Notebook: nanobody variants against a bacterial PIN domain

Target, a bacterial PIN domain-containing protein (possibly one domain of a longer chain): MGKKYLIDSNCIIDFCNGKLPAPARELFFAIEQPVISVITQIEVLGFEIAERKEEKLLNDFISIATILPLNLPVALKTIEIKKRARIKLPDAVIAATALHVNSILLTRNVSDFKHIAGLKLQNPWDL
Starting nanobody: QVQLQESGGGLVQAGGSLRLSCAASGNTRSLFLMGWYRQAPGKEREFVAAIISSGITLYADSVKGRFTISRDNAKNTVYLQMNSLKPEDTAVYYCASGFRKYWGQGTQVTVSS

PIN domains are best known as RNA-cutting nucleases. Every structure and every ranking below was computed; nothing was measured, and whether any of these nanobodies really binds is unknown. Residues are numbered sequentially along each chain shown.

The modelled site on the target was largely nonpolar. Helices supplied F15, F29, L57, F61 and I64, with the charged R25, E26 and D60 among them, and a neighbouring loop added I31 and P34. In the starting nanobody, CDR1 (R29, F32, L33) and CDR2 (A50, I52, S54, I56, L58) covered the helices, while CDR3 placed F99 against the target's P34, F61 and I64 and hydrogen-bonded R100 to the backbone of F29 and I31.

The first variant combined R29S and L33Y in CDR1 with A50S and I52R in CDR2. R29 had touched the target's S63, L33 and A50 its F29, and I52 both F15 and F29. The variant scored far below the starting design, which stayed the working design. No new contacts could be read, because the model did not settle on a reliable complex. A charged arginine among phenylalanines may have hurt, but four swaps came together and none can be blamed alone.

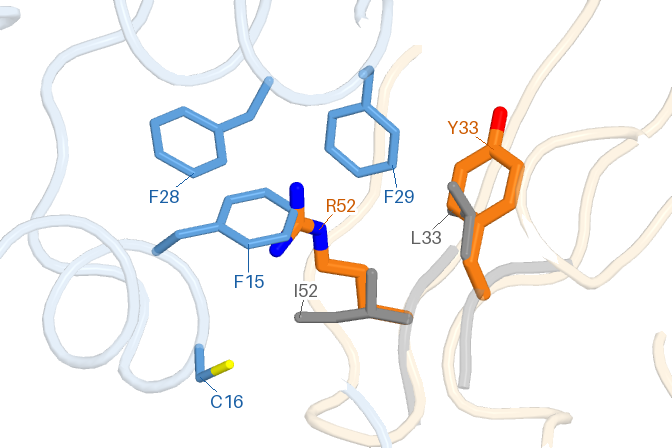
I52R and L33Y laid onto the earlier design's pose, with the old side chains gray, the new ones orange and the target's F15, C16, F28 and F29 blue. Dashes in these pictures mark polar contacts in a single prediction; the text follows the consensus of the predictions, so the two can differ.

Next came L58F, late in CDR2, where L58 had rested on the target's E26 and F29. This variant was predicted to bind far more tightly and became the working design. F58 touched F15, R25 and F29, probably because the larger aromatic ring offers more nonpolar surface. Elsewhere, R29 gained a salt bridge with the target's D60, and Y37 a hydrogen bond to the backbone of F29.

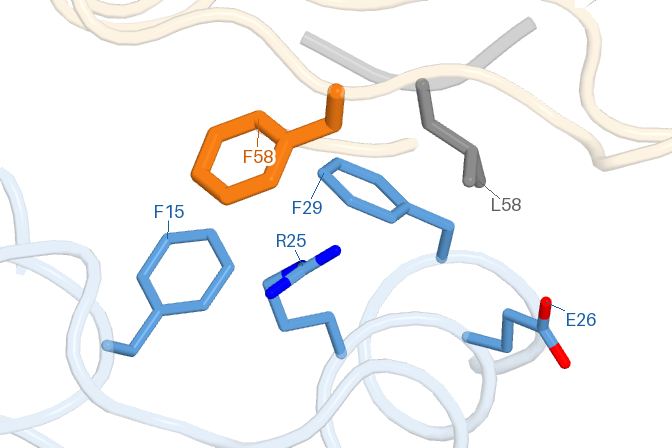
L58F, with the target's F15, R25, E26 and F29.

R29N, S30F, F32Y and S53T were then made together. R29 had paired with the target's D60 and touched S63, and F32 had covered L57, D60, F61 and I64; S30 and S53 sat at the edge, near I64 and L57. The prediction was far weaker binding, and the working design stood. F30 did reach I64, but Y32 lost that contact and N29 was left with only faint ones. Losing the arginine's positive charge beside D60 is a plausible cost, though the swaps cannot be separated.

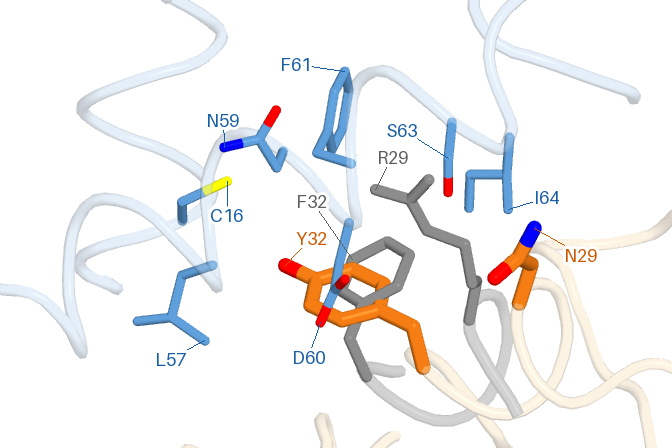
F32Y and R29N, with the target's C16, L57, N59, D60, F61, S63 and I64.

I56T was tried by itself in CDR2, where I56 had packed against the target's N17 and G18. It scored below the working design, which was kept. T56 held no steady contact with the target, and L33 lost its touch on F15. The smaller, more polar threonine probably gave up useful packing.

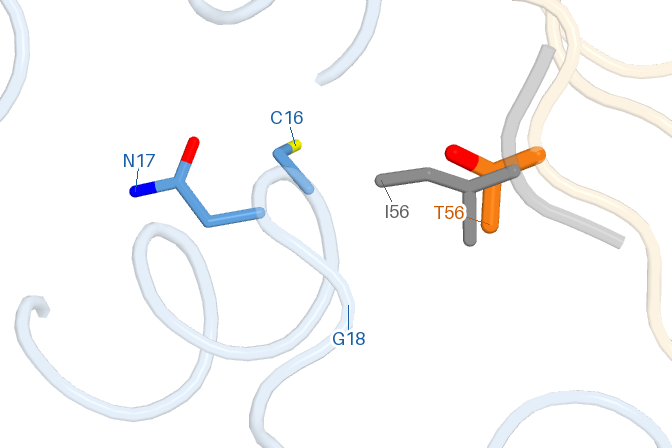
I56T, with the target's C16, N17 and G18.

I52F enlarged a CDR2 side chain that had touched the target's C16 and L57. This variant, too, was predicted to bind more weakly, and it was not carried forward. F52 kept both contacts and added F15, but F58 lost F15, I56 lost G18 and F99 lost F29. The bulkier ring may have gained its own contact at its neighbours' expense.

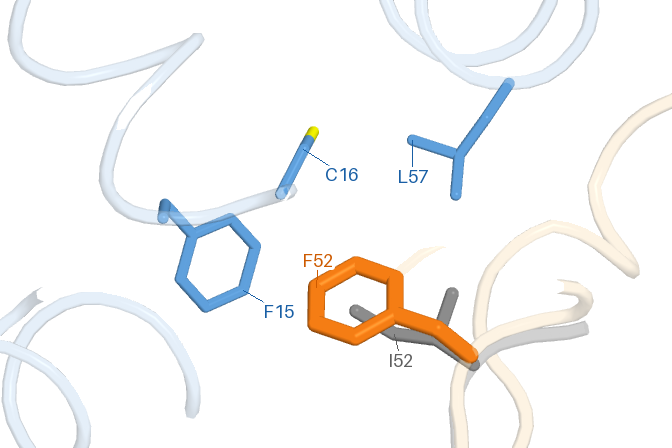
I52F, with the target's F15, C16 and L57.

L33R replaced a CDR1 leucine that had lain against the target's F15 and F29. The variant scored far below the working design, which did not change. The model gave no dependable placement, so new contacts cannot be described. A positive charge facing two phenylalanines is a likely reason.

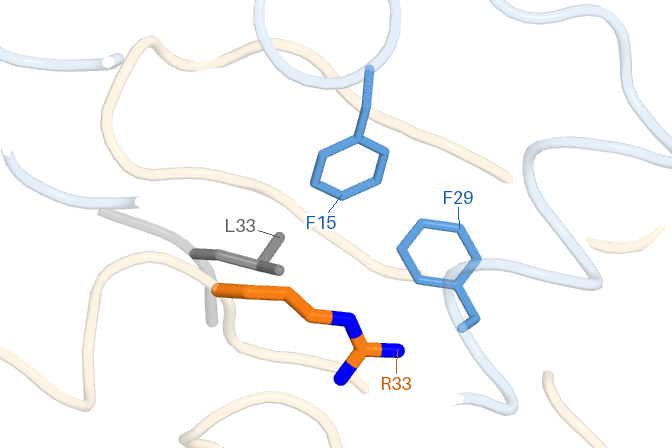
L33R, with the target's F15 and F29.

R29Y, S30G, I52T and F58M formed the next variant. R29 had paired with D60 and touched S63, S30 had skirted I64, I52 had covered C16 and L57, and F58 had covered F15, R25 and F29, all on the target. Predicted binding was far weaker, so the working design remained. Y29 kept S63 but not D60, T52 moved to F29, and M58 touched E26 and F29 without F15. Lost charge pairing and lost aromatic packing could both have contributed; the combination does not say which mattered.

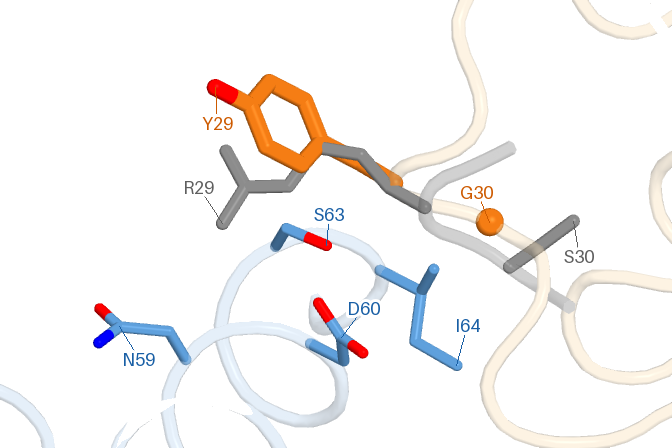
R29Y and S30G, with the target's N59, D60, S63 and I64.

I52L made a much smaller change in the same CDR2 spot, where I52 had touched the target's C16 and L57. It scored above the working design and replaced it. L52 kept the same two contacts, Y37 gained one with F29, and I56 lost G18. Those contacts do not clearly explain the gain; the differently branched side chain may simply fit better.

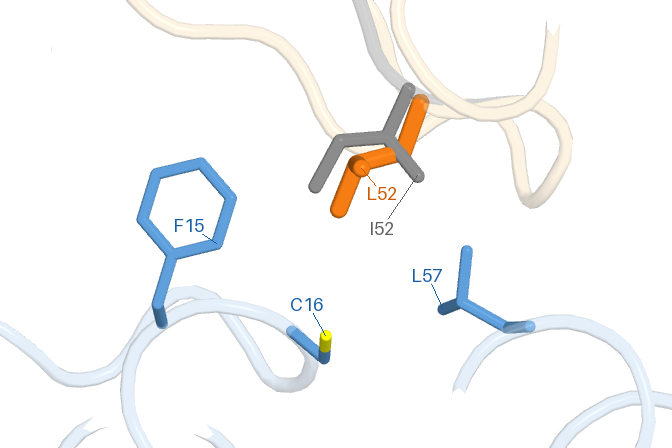
I52L, with the target's F15, C16 and L57.

F32N put a small polar side chain in CDR1, where F32 had covered the target's L57, D60, F61 and I64. The variant was predicted to bind far more weakly and was dropped. N32 touched D60 and hydrogen-bonded to S63, while R29 lost its bonds to those same two residues. The new polar contact probably did not repay the nonpolar cover lost over L57, F61 and I64.

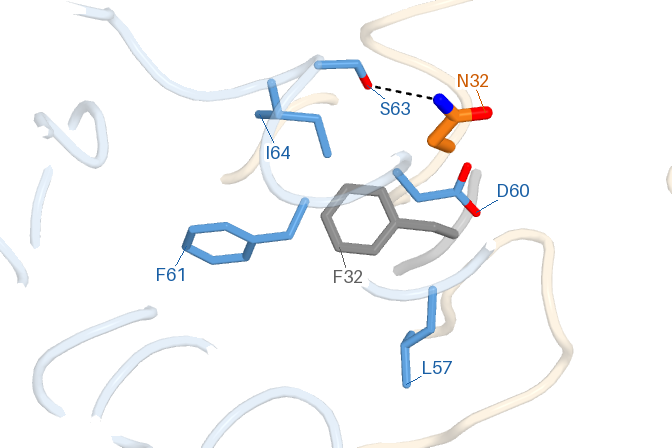
F32N, with the target's L57, D60, F61, S63 and I64.

R29K, L33F, F99H and R100E came as a set. R29 had bonded to the target's D60 and S63, and L33 had covered F15 and F29. In CDR3, F99 had sat among F15, F28, F29, P34, F61 and I64, while R100 had bonded to the backbone of F29 and A30 and lain along I31 and E32. This set scored far below the working design, which was retained. The complex was not modelled reliably, so no new contacts are given. R100E would put a negative charge near the target's E32, one possible cause among four swaps.

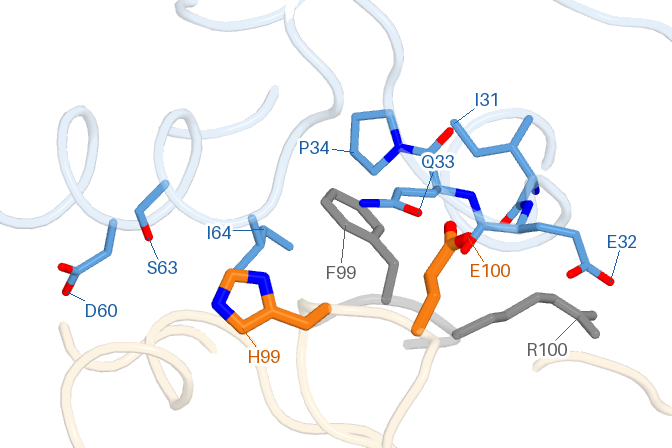
F99H and R100E laid onto the earlier design's pose, with the target's I31, E32, Q33, P34, D60, S63 and I64.

R29I, S53A, Y59Q and R100Y followed. R29 and R100 had the contacts just described; S53 and Y59 had only brushed the target's L57 and R25. Far weaker binding was predicted, and the working design held. I29 still touched D60 and S63, but without a salt bridge. Y100 kept a hydrogen bond to the backbone of F29 and lost the one to A30. Removing two positive charges near D60 and E32 may have been costly, though the swaps were not separated.

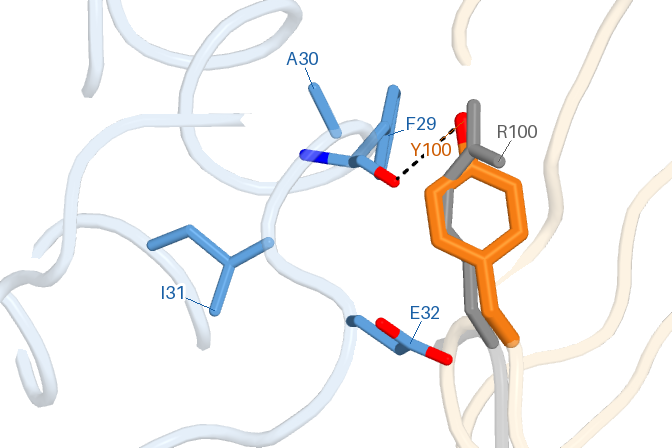
R100Y, with the target's F29, A30, I31 and E32.

F32R tested a long, charged side chain where F32 had packed on the target's L57, D60, F61 and I64. The result fell far below the working design, which stayed in place. R32 made a salt bridge with D60 and a hydrogen bond to S63, but R29 lost the same pair. As with F32N, polar bonds seem not to have made up for the missing nonpolar cover.

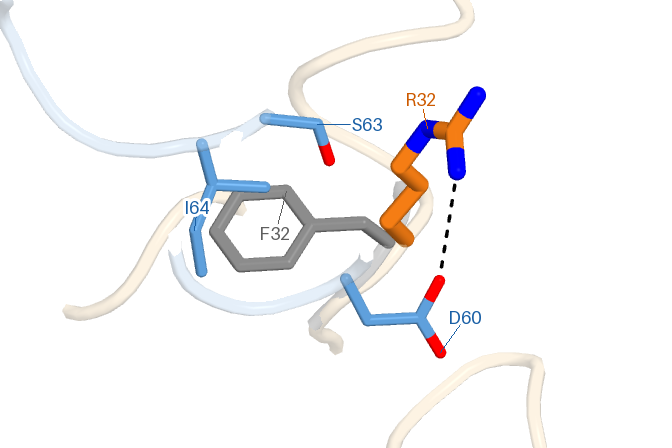
F32R, with the old binder laid onto the new pose and the target's D60, S63 and I64.

L33M was a mild change in CDR1, where L33 had touched the target's F15 and F29. It was predicted to bind more weakly and was set aside. M33 touched the same two residues, so its own contacts do not explain the drop. R100 lost its hydrogen bond to the backbone of F29, which may be part of the answer.

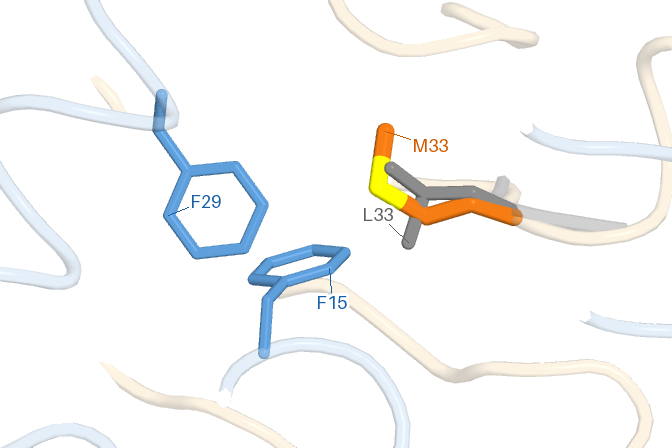
L33M, with the target's F15 and F29.

R29K was then made alone, at the CDR1 position bonded to the target's D60 and S63. The variant scored about level with the working design, which was kept. K29 only grazed D60 and S63. Keeping the positive charge may have been enough, even without the close contacts.

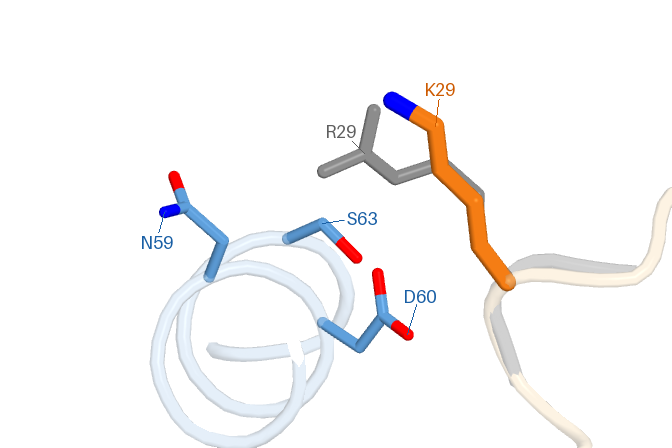
R29K, with the target's N59, D60 and S63.

G98V added a side chain at the start of CDR3, where G98 had come only faintly near the target's I64. Predicted binding was far weaker, and the working design did not change. V98 packed on I64, yet R29 lost its bonds to D60 and S63, and F58 lost F15. The added bulk may have disturbed those neighbours.

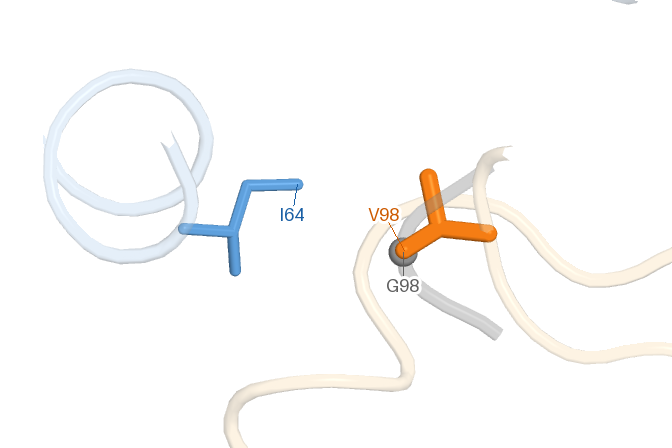
G98V, with the target's I64.

T28S, F32N, L52F and I56T were combined next. T28 had no steady contact, F32 had covered the target's L57, D60, F61 and I64, L52 had touched C16 and L57, and I56 had touched N17. The combination scored above the working design and took its place. N32 touched D60 and I64 and hydrogen-bonded to S63, F52 spread over F15, L57, D60 and F61, and T56 now reached L57. S53 also gained a hydrogen bond to D60. F52 probably supplied the aromatic cover over L57 and F61 that F32 had given, but the four swaps share the credit.

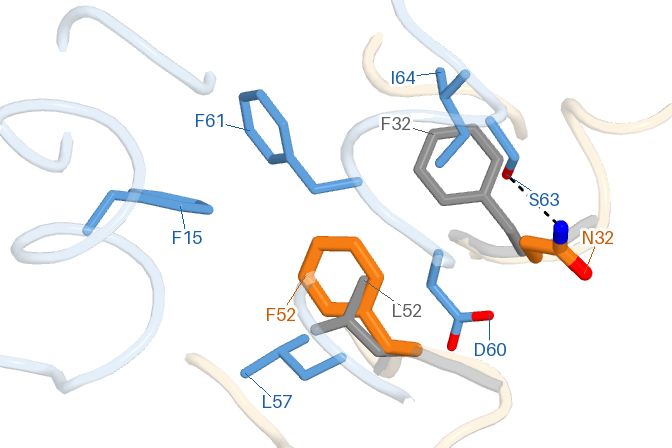
F32N and L52F, with the old binder laid onto the new pose and the target's F15, L57, D60, F61, S63 and I64.

F52Y, G55Y, T56N and F58A changed four CDR2 positions. F52 had covered F15, L57, D60 and F61, G55 had come near K53, T56 had touched L57, and F58 had packed on F15, R25 and F29, all on the target. The variant was predicted to bind far more weakly, leaving the working design as it was. The nanobody shifted on the target; Y52 and N56 gained hydrogen bonds, while A58 touched only F29. Loss of the F58 ring is a plausible cost, but not an isolated one.

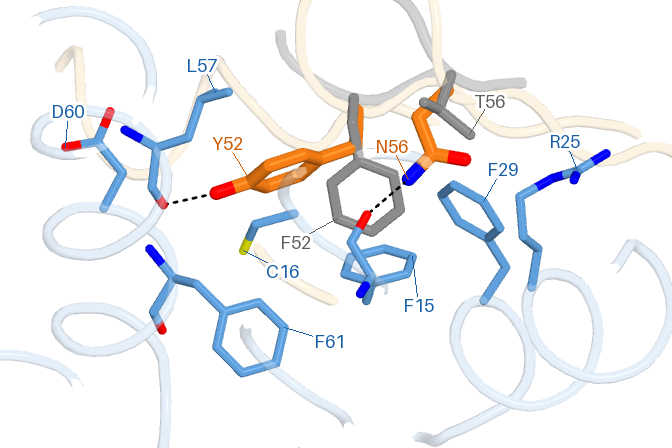
F52Y and T56N, with the old binder laid onto the new pose and the target's F15, C16, R25, F29, L57, D60 and F61.

F99Y altered the CDR3 aromatic that had sat among the target's F15, F28, F29, P34, F61 and I64. It scored far below the working design, which was not replaced. Y99 hydrogen-bonded to the backbone of F28 and I31 and touched E32 and Q33, but lost F15 and F61. The added hydroxyl probably suits this nonpolar setting poorly.

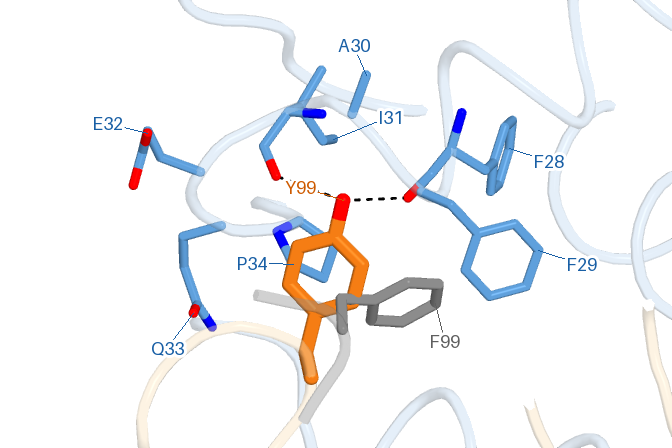
F99Y, with the target's F28, F29, A30, I31, E32, Q33 and P34.

The working design at the close, and the best overall, carried T28S, F32N, I52F, I56T and L58F relative to the start, and was predicted to bind far more tightly than it: QVQLQESGGGLVQAGGSLRLSCAASGNSRSLNLMGWYRQAPGKEREFVAAIFSSGTTFYADSVKGRFTISRDNAKNTVYLQMNSLKPEDTAVYYCASGFRKYWGQGTQVTVSS

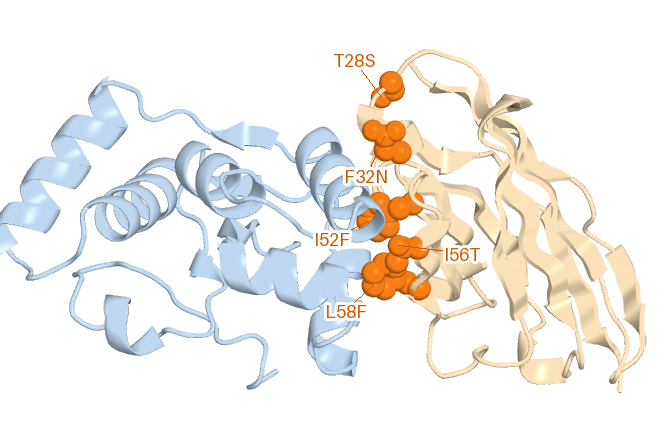
The whole final complex, target pale blue and binder pale orange, with the side chains that differ from the start as orange spheres.

For this target, the predictions favor a binder that covers its nonpolar helices with well-placed nonpolar side chains. Phenylalanine at 58 is the clearest case: it helped alone, and variants with methionine or alanine there fell, though other swaps came with them. F99 is best left as phenylalanine, since even tyrosine scored far lower. Position 33 favors leucine; methionine was weaker and arginine far weaker.

Positions 32, 52 and 56 should be judged together. F32N, I52F and I56T each lowered the prediction alone, yet asparagine, phenylalanine and threonine there belonged to the best design, where F52 covered L57 and F61 and N32 bonded to S63. Near D60, a positive charge at 29 looks sensible: lysine matched arginine, while variants with uncharged residues all fell, always in company. R100 also appears worth keeping, with the same doubt. What to avoid is charge facing F15 and F29, bulk at G98, and giving up nonpolar cover for a polar bond unless a neighbour restores it.